Biochemist: The target is a DUF2019 domain-containing protein from Hyphomicrobiales.

Target sequence: MILSKMPLDKLVDRFEKSCLEQYDASMNFNNSRYNRAFDAMMAVANELRSRPGDQRRSLVSLYDHPNEQVRLKAAIHTLALFSDDAREVLQKLVDDRIFPQSADASGMLRGLDEGTYVPE

Starting minibinder sequence: SAELAAAIFQAGQLANHYLQHAKPQYKARYQKIVDKIKALQKEHAESGGANDGGDKDRLREIVRELLAVIKELGIDLDVEEPMDALLDYLFN

A model of the two together, with the target as the first chain:
């Protein structure tokens, strides 16, 4: 199905699924599968961003997902919209020390604090 | 042993983390290390841990190689805690 024709709820499901595939690929050290899942996630994020009102806002529903990769990516892709809430999700990942997501969250927070990363 | 199997997996997670963050021109360096860890993990599992001492020696060598590549090419990735735990297990 073409992403531009997909309902918002199906796009959110597809984002979630792509993050879970990233997680599984990482647990198996399968970089090829990880990269394909990452590209799929980015395509969904870009489609959501392009919709009126920036529909990445729909990813907030994933902030309390049981999987840490889903929480990490949902936070990252909503930093431009909900800076304080997304940073709180990242900080909890750091505090829980769930490697490697905690390390990615820590690096993201550092980049935000130092101004070397500006969310778009 | 369960302890060594966990250490092999942790080393794999660390090497793969560096692979995922590496600049494109350096990814092959980390990929070789990840491949060695995957091979060790498979062989350790297939032997049921019968070769624990030899497999631990192999893991030490792979991790020394990883540290050398990180020193040469790495970036700050906030991996101190899991790396220190692995190094303490392997080298006391």
């Amino acid at each position: 199905m073409i992403l531009s024709k997909m309902p918002l709820d199906k796009l959110v499901d597809r984002f979630e699924k792509s993050c879970l595939e990233q997680y599984d690929a990482s647990m198996n050290f399968n970089n090829s599968r990880y990269n394909r899942a990452f590209d799929a996630m980015m395509a969904v994020a870009n489609e959501l961003r392009s919709r009126p009102g920036d529909q990445r806002r729909s990813l907030v529903s994933l902030y309390d997902h049981p999987n840490e990769q889903v929480r990490l990516k949902a936070a990252i892709h909503t930093l431009a919209l909900f800076s304080d809430d997304a940073r709180e999700v990242l900080q909890k990942l750091v505090d829980d020390r769930i490697f490697p997501q905690s390390a990615d969250a820590s690096g993201m927070l550092r980049g935000l604090d130092e101004g070397t990363y500006v969310p778009e | 042993s369960a302890e060594l199997a966990a250490a092999i997996f942790q080393a794999g997670q660390l090497a793969n983390h560096y692979l995922q963050h590496a600049k494109p021109q350096y990814k092959a360096r980390y990929q070789k290390i990840v491949d060695k860890i995957k091979a060790l993990q498979k062989e350790h599992a297939e032997s049921g841990g019968a070769n624990d001492g030899g497999d631990k020696d192999r893991l030490r060598e792979i991790v020394r190689e990883l540290l050398a590549v990180i020193k040469e090419l790495g970036i700050d990735l906030d991996v101190e805690e899991p790396m220190d735990a692995l190094l303490d297990y392997l080298f006391n």

Structural biologist: The structures and binding effects are all predicted, not measured, and may be mistaken.

Biochemist: I'd welcome your opinion on whether L14H with Q31R pushes the binder's affinity up or down.

Structural biologist: Far down, by prediction. In the starting design, L14 on helix 1 packs against target F99, while Q31 on helix 2 only grazes target N31. The mutant has no reliable bound arrangement. A polar histidine may suit that aromatic ring less well than leucine, but either mutation could be responsible.

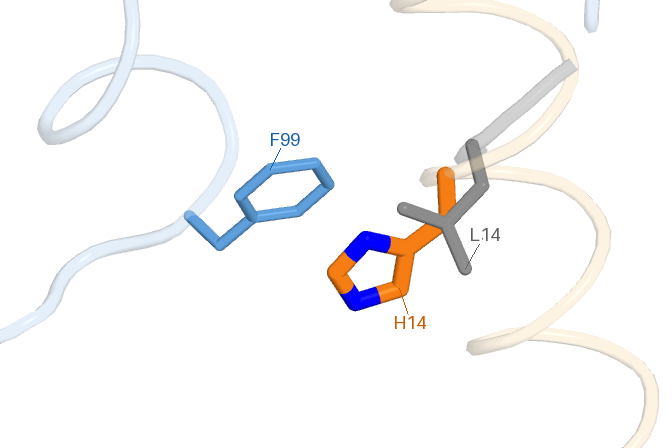
Binder mutation L14H beside target F99, with the old side chain gray, the new one orange and the target residue blue. The close-ups each come from a single predicted structure, whose polar contacts are dashed; the discussion ignores those that don't recur across predictions.

Biochemist: How is the thermodynamic favourability of binding affected by F9G with H17N?

Structural biologist: It is predicted to fall sharply. On helix 1, F9 rests against target M27 and F29, and H17 against target F99 and P100. With both rings gone, the binder cannot be placed confidently, plausibly because too little surface remains to cover those nonpolar residues.

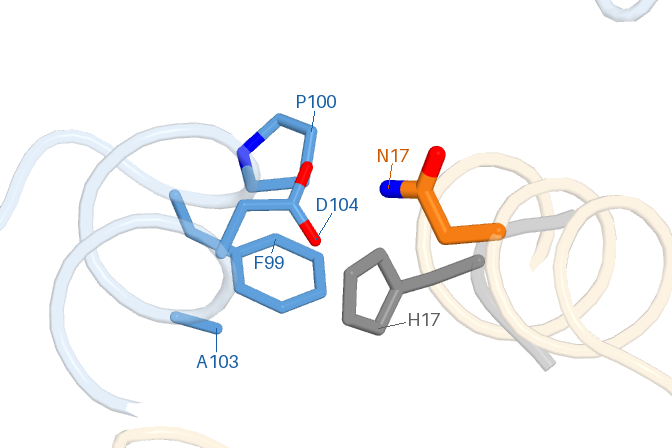
H17N, overlaid on the earlier pose, near target F99, P100, A103 and D104.

Biochemist: R58E: good idea or bad idea for binding?

Structural biologist: Neither, really. Predicted binding holds about steady. This helix 3 position has no lasting target contact as arginine or glutamate, which probably explains why reversing its charge matters so little. The starting design remains the running best.

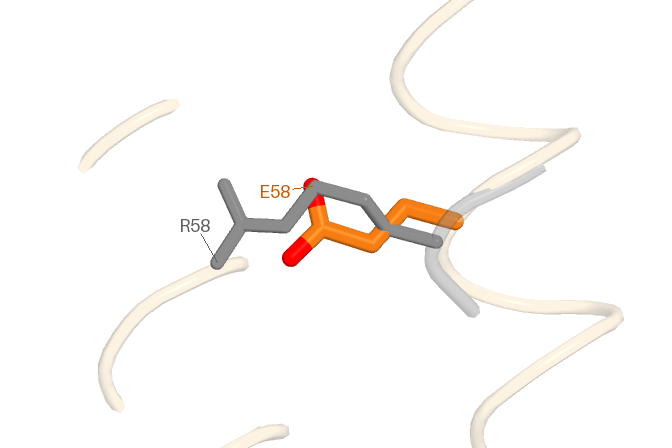
R58E, with no target residue near enough to show.

Biochemist: Would you expect L14W with Q20F to push affinity up or down?

Structural biologist: Down, and the predicted loss is large. Both are on helix 1, where L14 meets target F99 and Q20 brushes target S26, N31 and Y34. Two bulky aromatics might crowd this face, though the mutant gives no dependable complex in which to check.

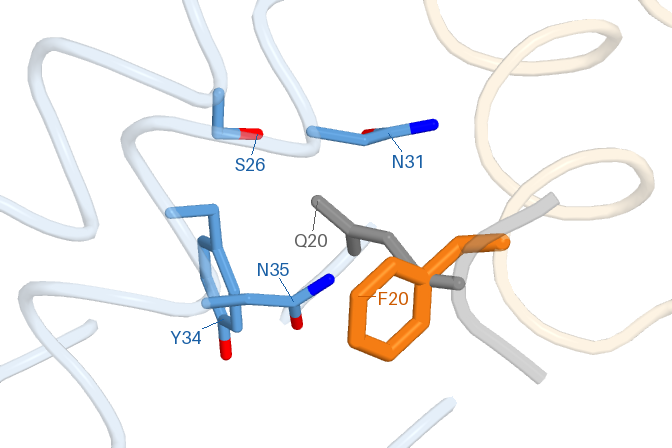
Q20F near target S26, N31, Y34 and N35.

Biochemist: What happens to the favourability of binding with G12I and N16G?

Structural biologist: It drops steeply in the prediction. Target F29 lies against binder N16 and just reaches G12, both on helix 1. Afterwards the binder's placement is uncertain. Isoleucine may take space the ring needs, while glycine at 16 removes a contacting side chain and could loosen the helix.

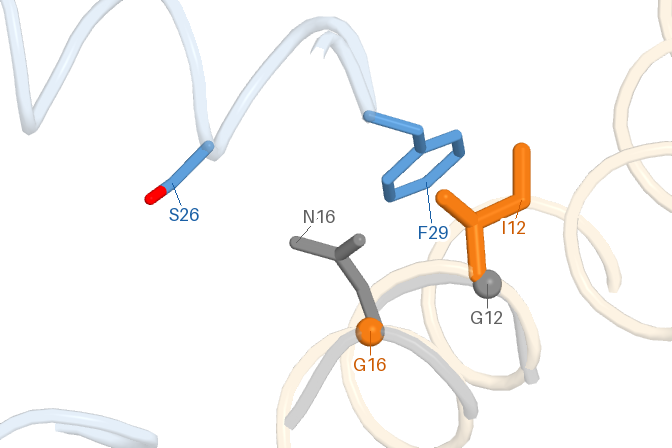
N16G and G12I, overlaid on the earlier pose, near target S26 and F29.

Biochemist: K38G with V79L: good idea or bad?

Structural biologist: Bad; predicted binding is far weaker. K38 on helix 2 leans on target F29, and loop residue V79 on target F99. No convincing complex emerges for the mutant. Lysine's long carbon chain can cover an aromatic ring, so its loss may matter, as may the extra bulk of leucine.

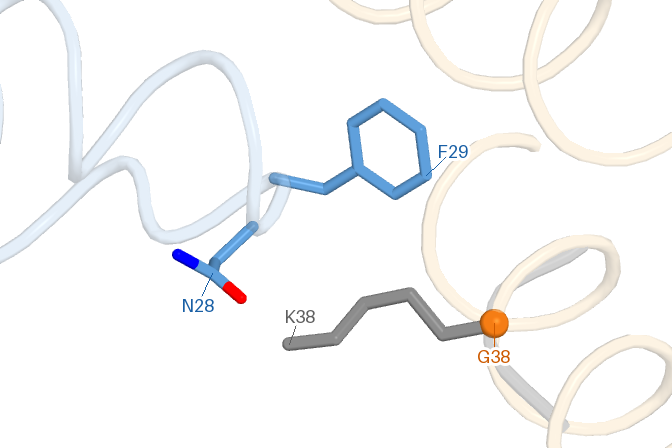
K38G, overlaid on the earlier pose, near target N28 and F29.

Biochemist: In your view, does P82L move affinity up or down?

Structural biologist: Down, as modelled. Proline at this helix 4 position sits against target F99, and so does leucine, so the contacts alone don't explain the loss. Proline's compact ring or constrained backbone may give a better fit.

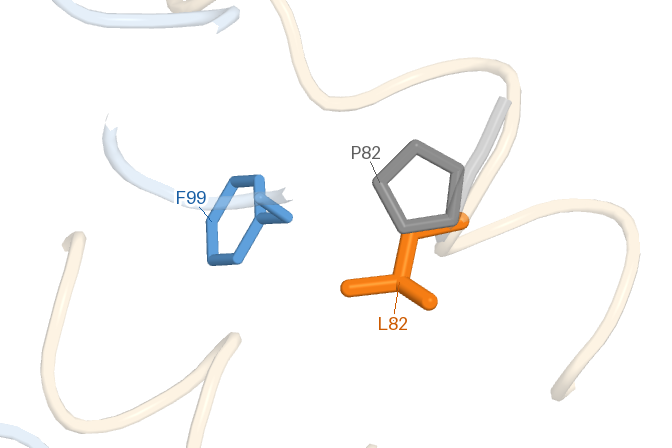
P82L beside target F99.

Biochemist: How does F9M affect the thermodynamics of binding?

Structural biologist: Computed binding becomes much less favourable. Binder F9 reaches both M27 and F29 on the target, whereas methionine keeps only F29. Since this mutation comes alone, it suggests that being hydrophobic is insufficient here: a broad, rigid ring seems to span the two residues better than a flexible chain.

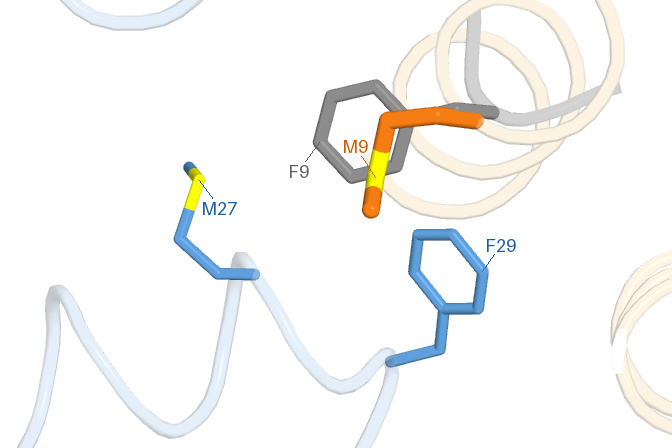
F9M beside target M27 and F29.

Biochemist: Is H21R a good or bad idea for binding?

Structural biologist: Bad; predicted binding drops. H21 on helix 1 hydrogen-bonds to target D104, and arginine makes a salt bridge instead. Elsewhere, binder D78 gains a hydrogen bond to the backbone of target G107, while binder L19 loses its packing against target N31. Accommodating the longer side chain may shift the binder at a cost the new bonds don't repay.

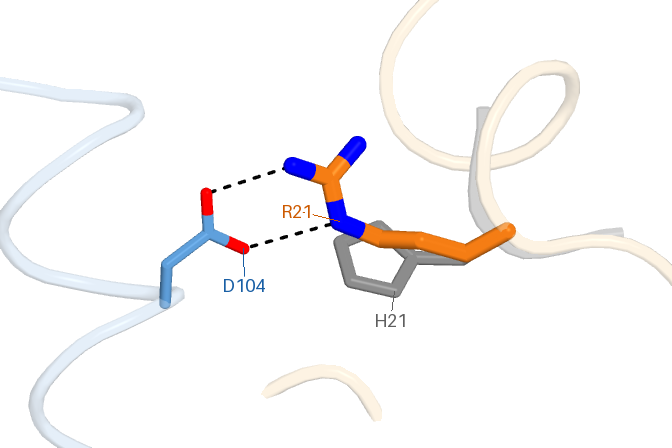
H21R beside target D104.

Biochemist: Which way do G12L and L14E together push affinity?

Structural biologist: A long way down, the prediction says. Binder G12 originally skims target F29 and L14 packs against target F99; the mutant has no trustworthy pose. Leucine could crowd the first ring, and burying a charged glutamate against the second would probably be costly.

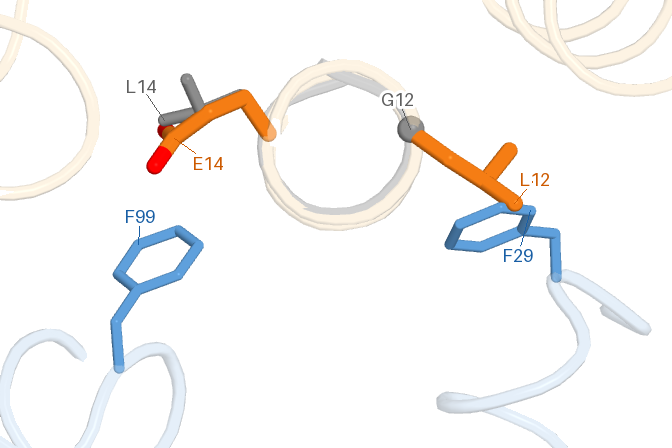
L14E and G12L, overlaid on the earlier pose, near target F29 and F99.

Biochemist: How is the favourability of binding affected by Q13F?

Structural biologist: It is predicted to fall greatly. Q13 on helix 1 contacts target F99, while phenylalanine reaches target S26, M27, F29, F99 and P100. That wider contact doesn't account for a loss. Perhaps the ring is too large or rigid to settle comfortably among those residues.

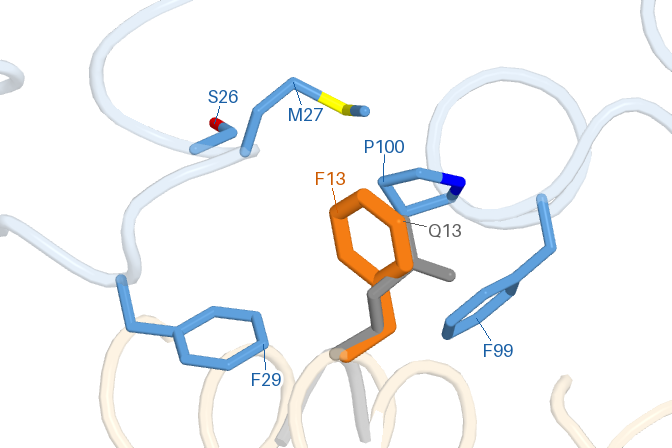
Q13F among target S26, M27, F29, F99 and P100.

Biochemist: And G12V with D76E, good idea or bad?

Structural biologist: Bad; modelled binding plunges, leaving no clear docking arrangement. Beforehand, binder G12 lies just within reach of target F29, and loop residue D76 forms a salt bridge with target R110. Glutamate keeps the charge but lengthens the reach. Each design enlarging position 12 has fared poorly, suggesting tight space, though always alongside another mutation.

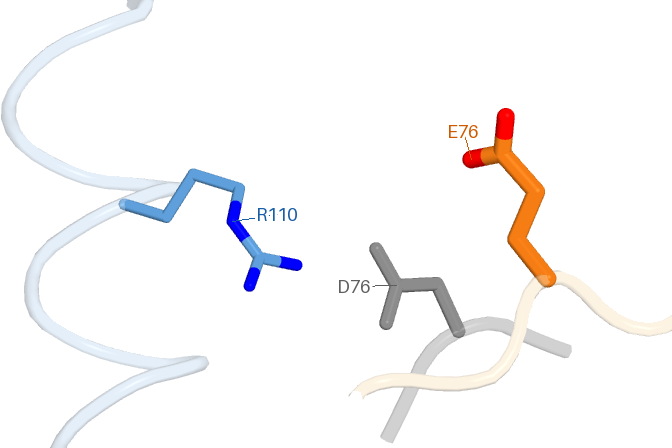
D76E, overlaid on the earlier pose, near target R110.

Biochemist: I'd like your opinion on F9Y with L14S: affinity up or down?

Structural biologist: Down heavily, by prediction. Binder F9 covers target M27 and F29, and L14 covers target F99, but their replacements cannot be located reliably. Tyrosine adds a hydroxyl and serine is small and polar, so both could weaken nonpolar packing. Their effects can't be separated.

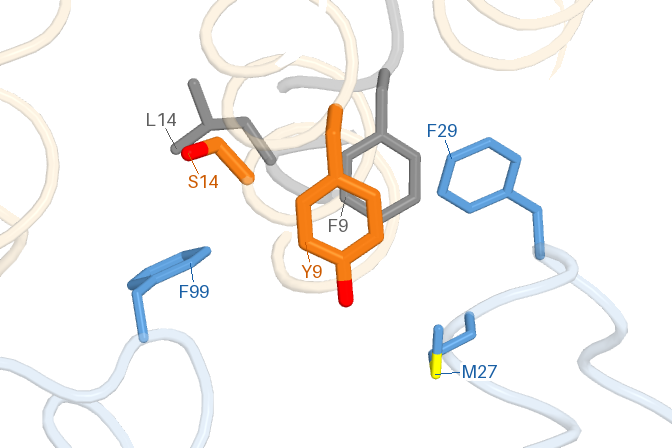
F9Y and L14S near target M27, F29 and F99.

Biochemist: What does V34I do to the thermodynamic favourability of binding?

Structural biologist: It goes up in the prediction. This helix 2 position only grazes target F29 with either side chain, so the contacts offer no clear explanation. The extra carbon might improve the binder's own packing beside the interface. V34I is carried forward in the new running best.

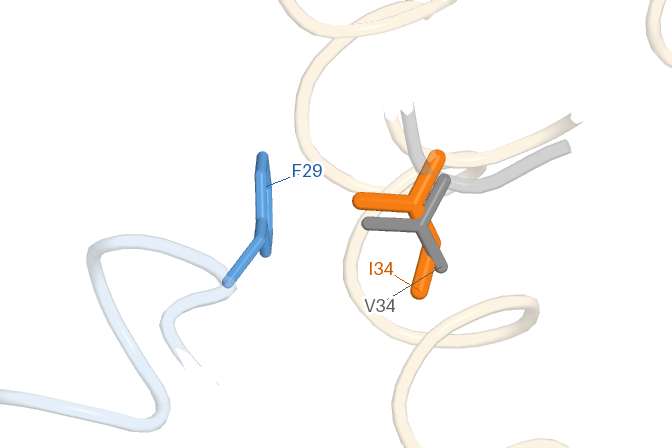
V34I near target F29.

Biochemist: Adding Q13L and R58E to that: good idea or bad?

Structural biologist: Good; predicted affinity rises. In the running best, binder Q13 touches target F29 and F99; leucine keeps both and adds target M27. Position 58 still makes no steady contact, and R58E alone was about neutral, so Q13L probably supplies the gain. Leucine seems to offer these nonpolar residues a matching surface without phenylalanine's bulk. Both mutations join V34I in the running best.

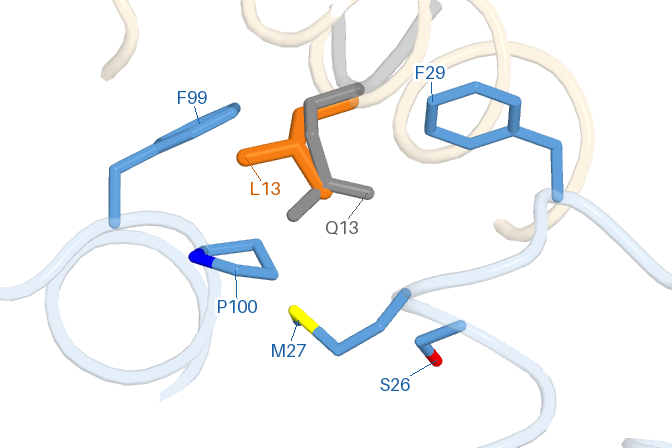
Q13L among target S26, M27, F29, F99 and P100.

Biochemist: Do you see L19E with D78Y sending affinity up or down?

Structural biologist: Far down, as computed. Loop residue D78 packs against and hydrogen-bonds to target S106, and forms a salt bridge with target R110; tyrosine merely rests against R110. On helix 1, glutamate at 19 keeps leucine's contact with target N31 and adds a hydrogen bond to it, and binder N16 and Q20 also gain bonds to N31. Those gains may not offset losing aspartate's interactions, although L19E could carry its own cost.

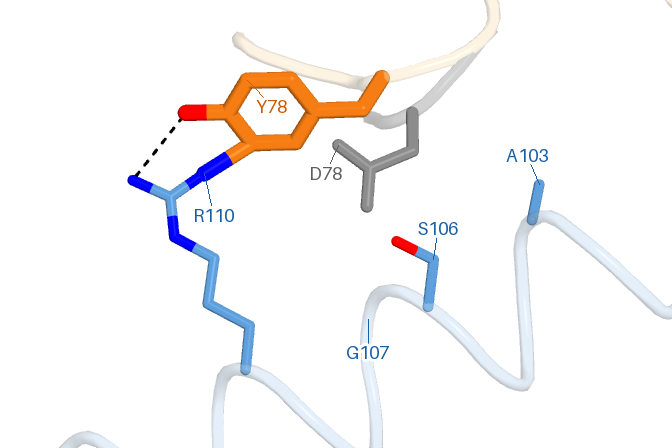
D78Y near target A103, S106, G107 and R110.

Biochemist: How does the favourability of binding respond to D76K with D78E?

Structural biologist: It is predicted to decline severely, with no well-defined complex. In the running best, binder D76 only brushes target R110, while D78 engages both target S106 and R110. Lysine may repel that arginine, and glutamate may be too long to preserve aspartate's geometry.

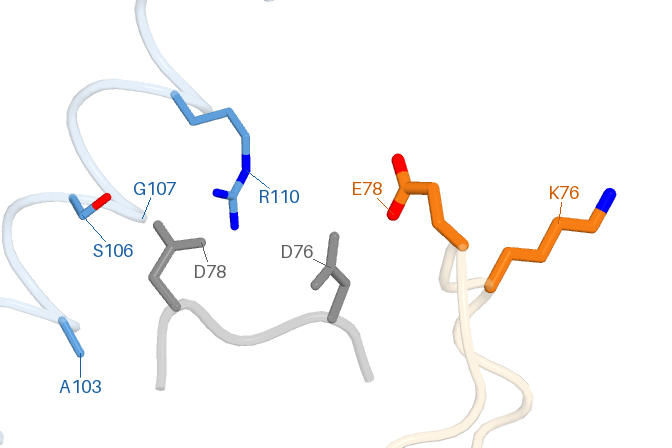
D78E and D76K, overlaid on the earlier pose, near target A103, S106, G107 and R110.

Biochemist: L13F with V79R: good or bad for binding?

Structural biologist: Bad; expected binding is far weaker. Binder L13 nestles against target M27, F29 and F99, and V79 also meets F99. The mutant's position is unresolved. Phenylalanine at 13 already fared poorly alone, and arginine would bring a large, charged side chain to a nonpolar contact.

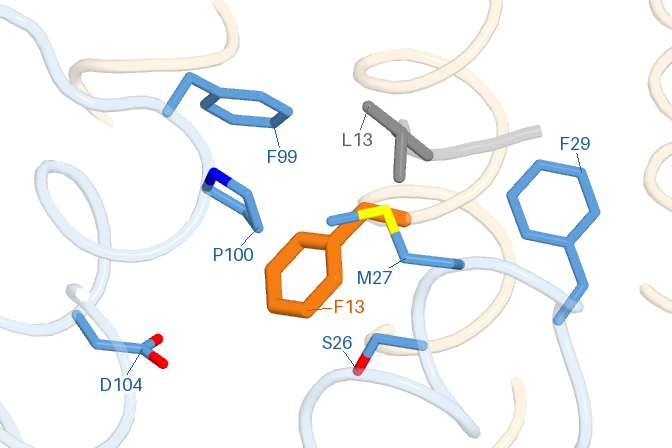
L13F near target S26, M27, F29, F99, P100 and D104.

Biochemist: What's your opinion of L13Y alone: affinity up or down?

Structural biologist: Sharply down, by prediction. Leucine's packing against target M27, F29 and F99 gives way to a binder with no credible placement. Together with the phenylalanine designs, this suggests that an aromatic ring is too bulky at 13.

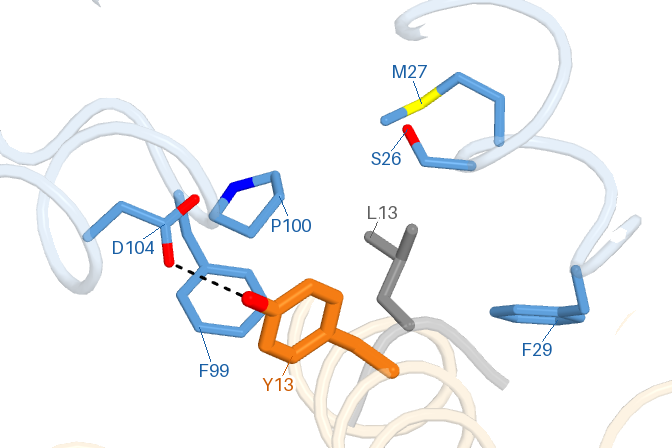
L13Y near target S26, M27, F29, F99, P100 and D104.

Biochemist: Which design comes out best overall?

Structural biologist: The one carrying Q13L, V34I and R58E. It is predicted to bind far better than the starting design, and its interface is modelled with confidence.

Final sequence: SAELAAAIFQAGLLANHYLQHAKPQYKARYQKIIDKIKALQKEHAESGGANDGGDKDELREIVRELLAVIKELGIDLDVEEPMDALLDYLFN

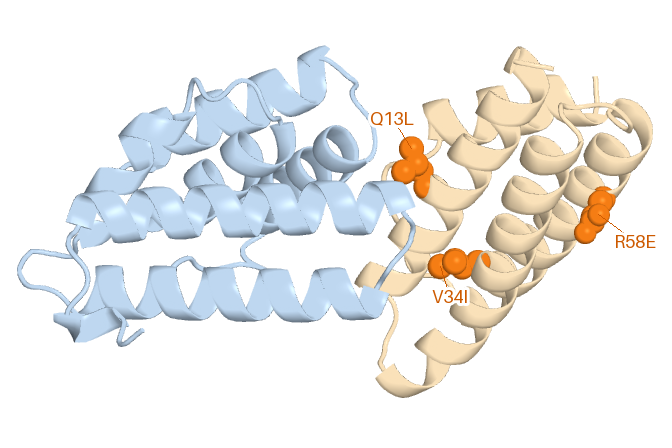
The whole final complex, with the target pale blue, the binder pale orange and the side chains changed by Q13L, V34I and R58E as orange spheres.

Biochemist: So what does this target want from a binder?

Structural biologist: The predictions favour closely fitted packing around target M27, F29 and F99. On the binder, single mutations support phenylalanine over methionine at 9, leucine over aromatics at 13, proline over leucine at 82, and isoleucine over valine at 34. Binder L14, H17 and V79 also surround target F99, and binder N16 and K38 flank target F29. Those look worth keeping, though they change only in paired mutations.

Around that centre, the favoured design has polar links: binder D78 to target S106 and R110, binder H21 to target D104, binder E81 to target R97, and binder Q20 to target S26.

The predictions argue against aromatics at 13 and, less certainly, against enlarging G12, replacing L14 with polar or bulky residues, or disturbing D78. Extra contacts or a new salt bridge can accompany weaker predicted binding, so the safer choice appears to be a side chain whose size and chemistry both match the space available.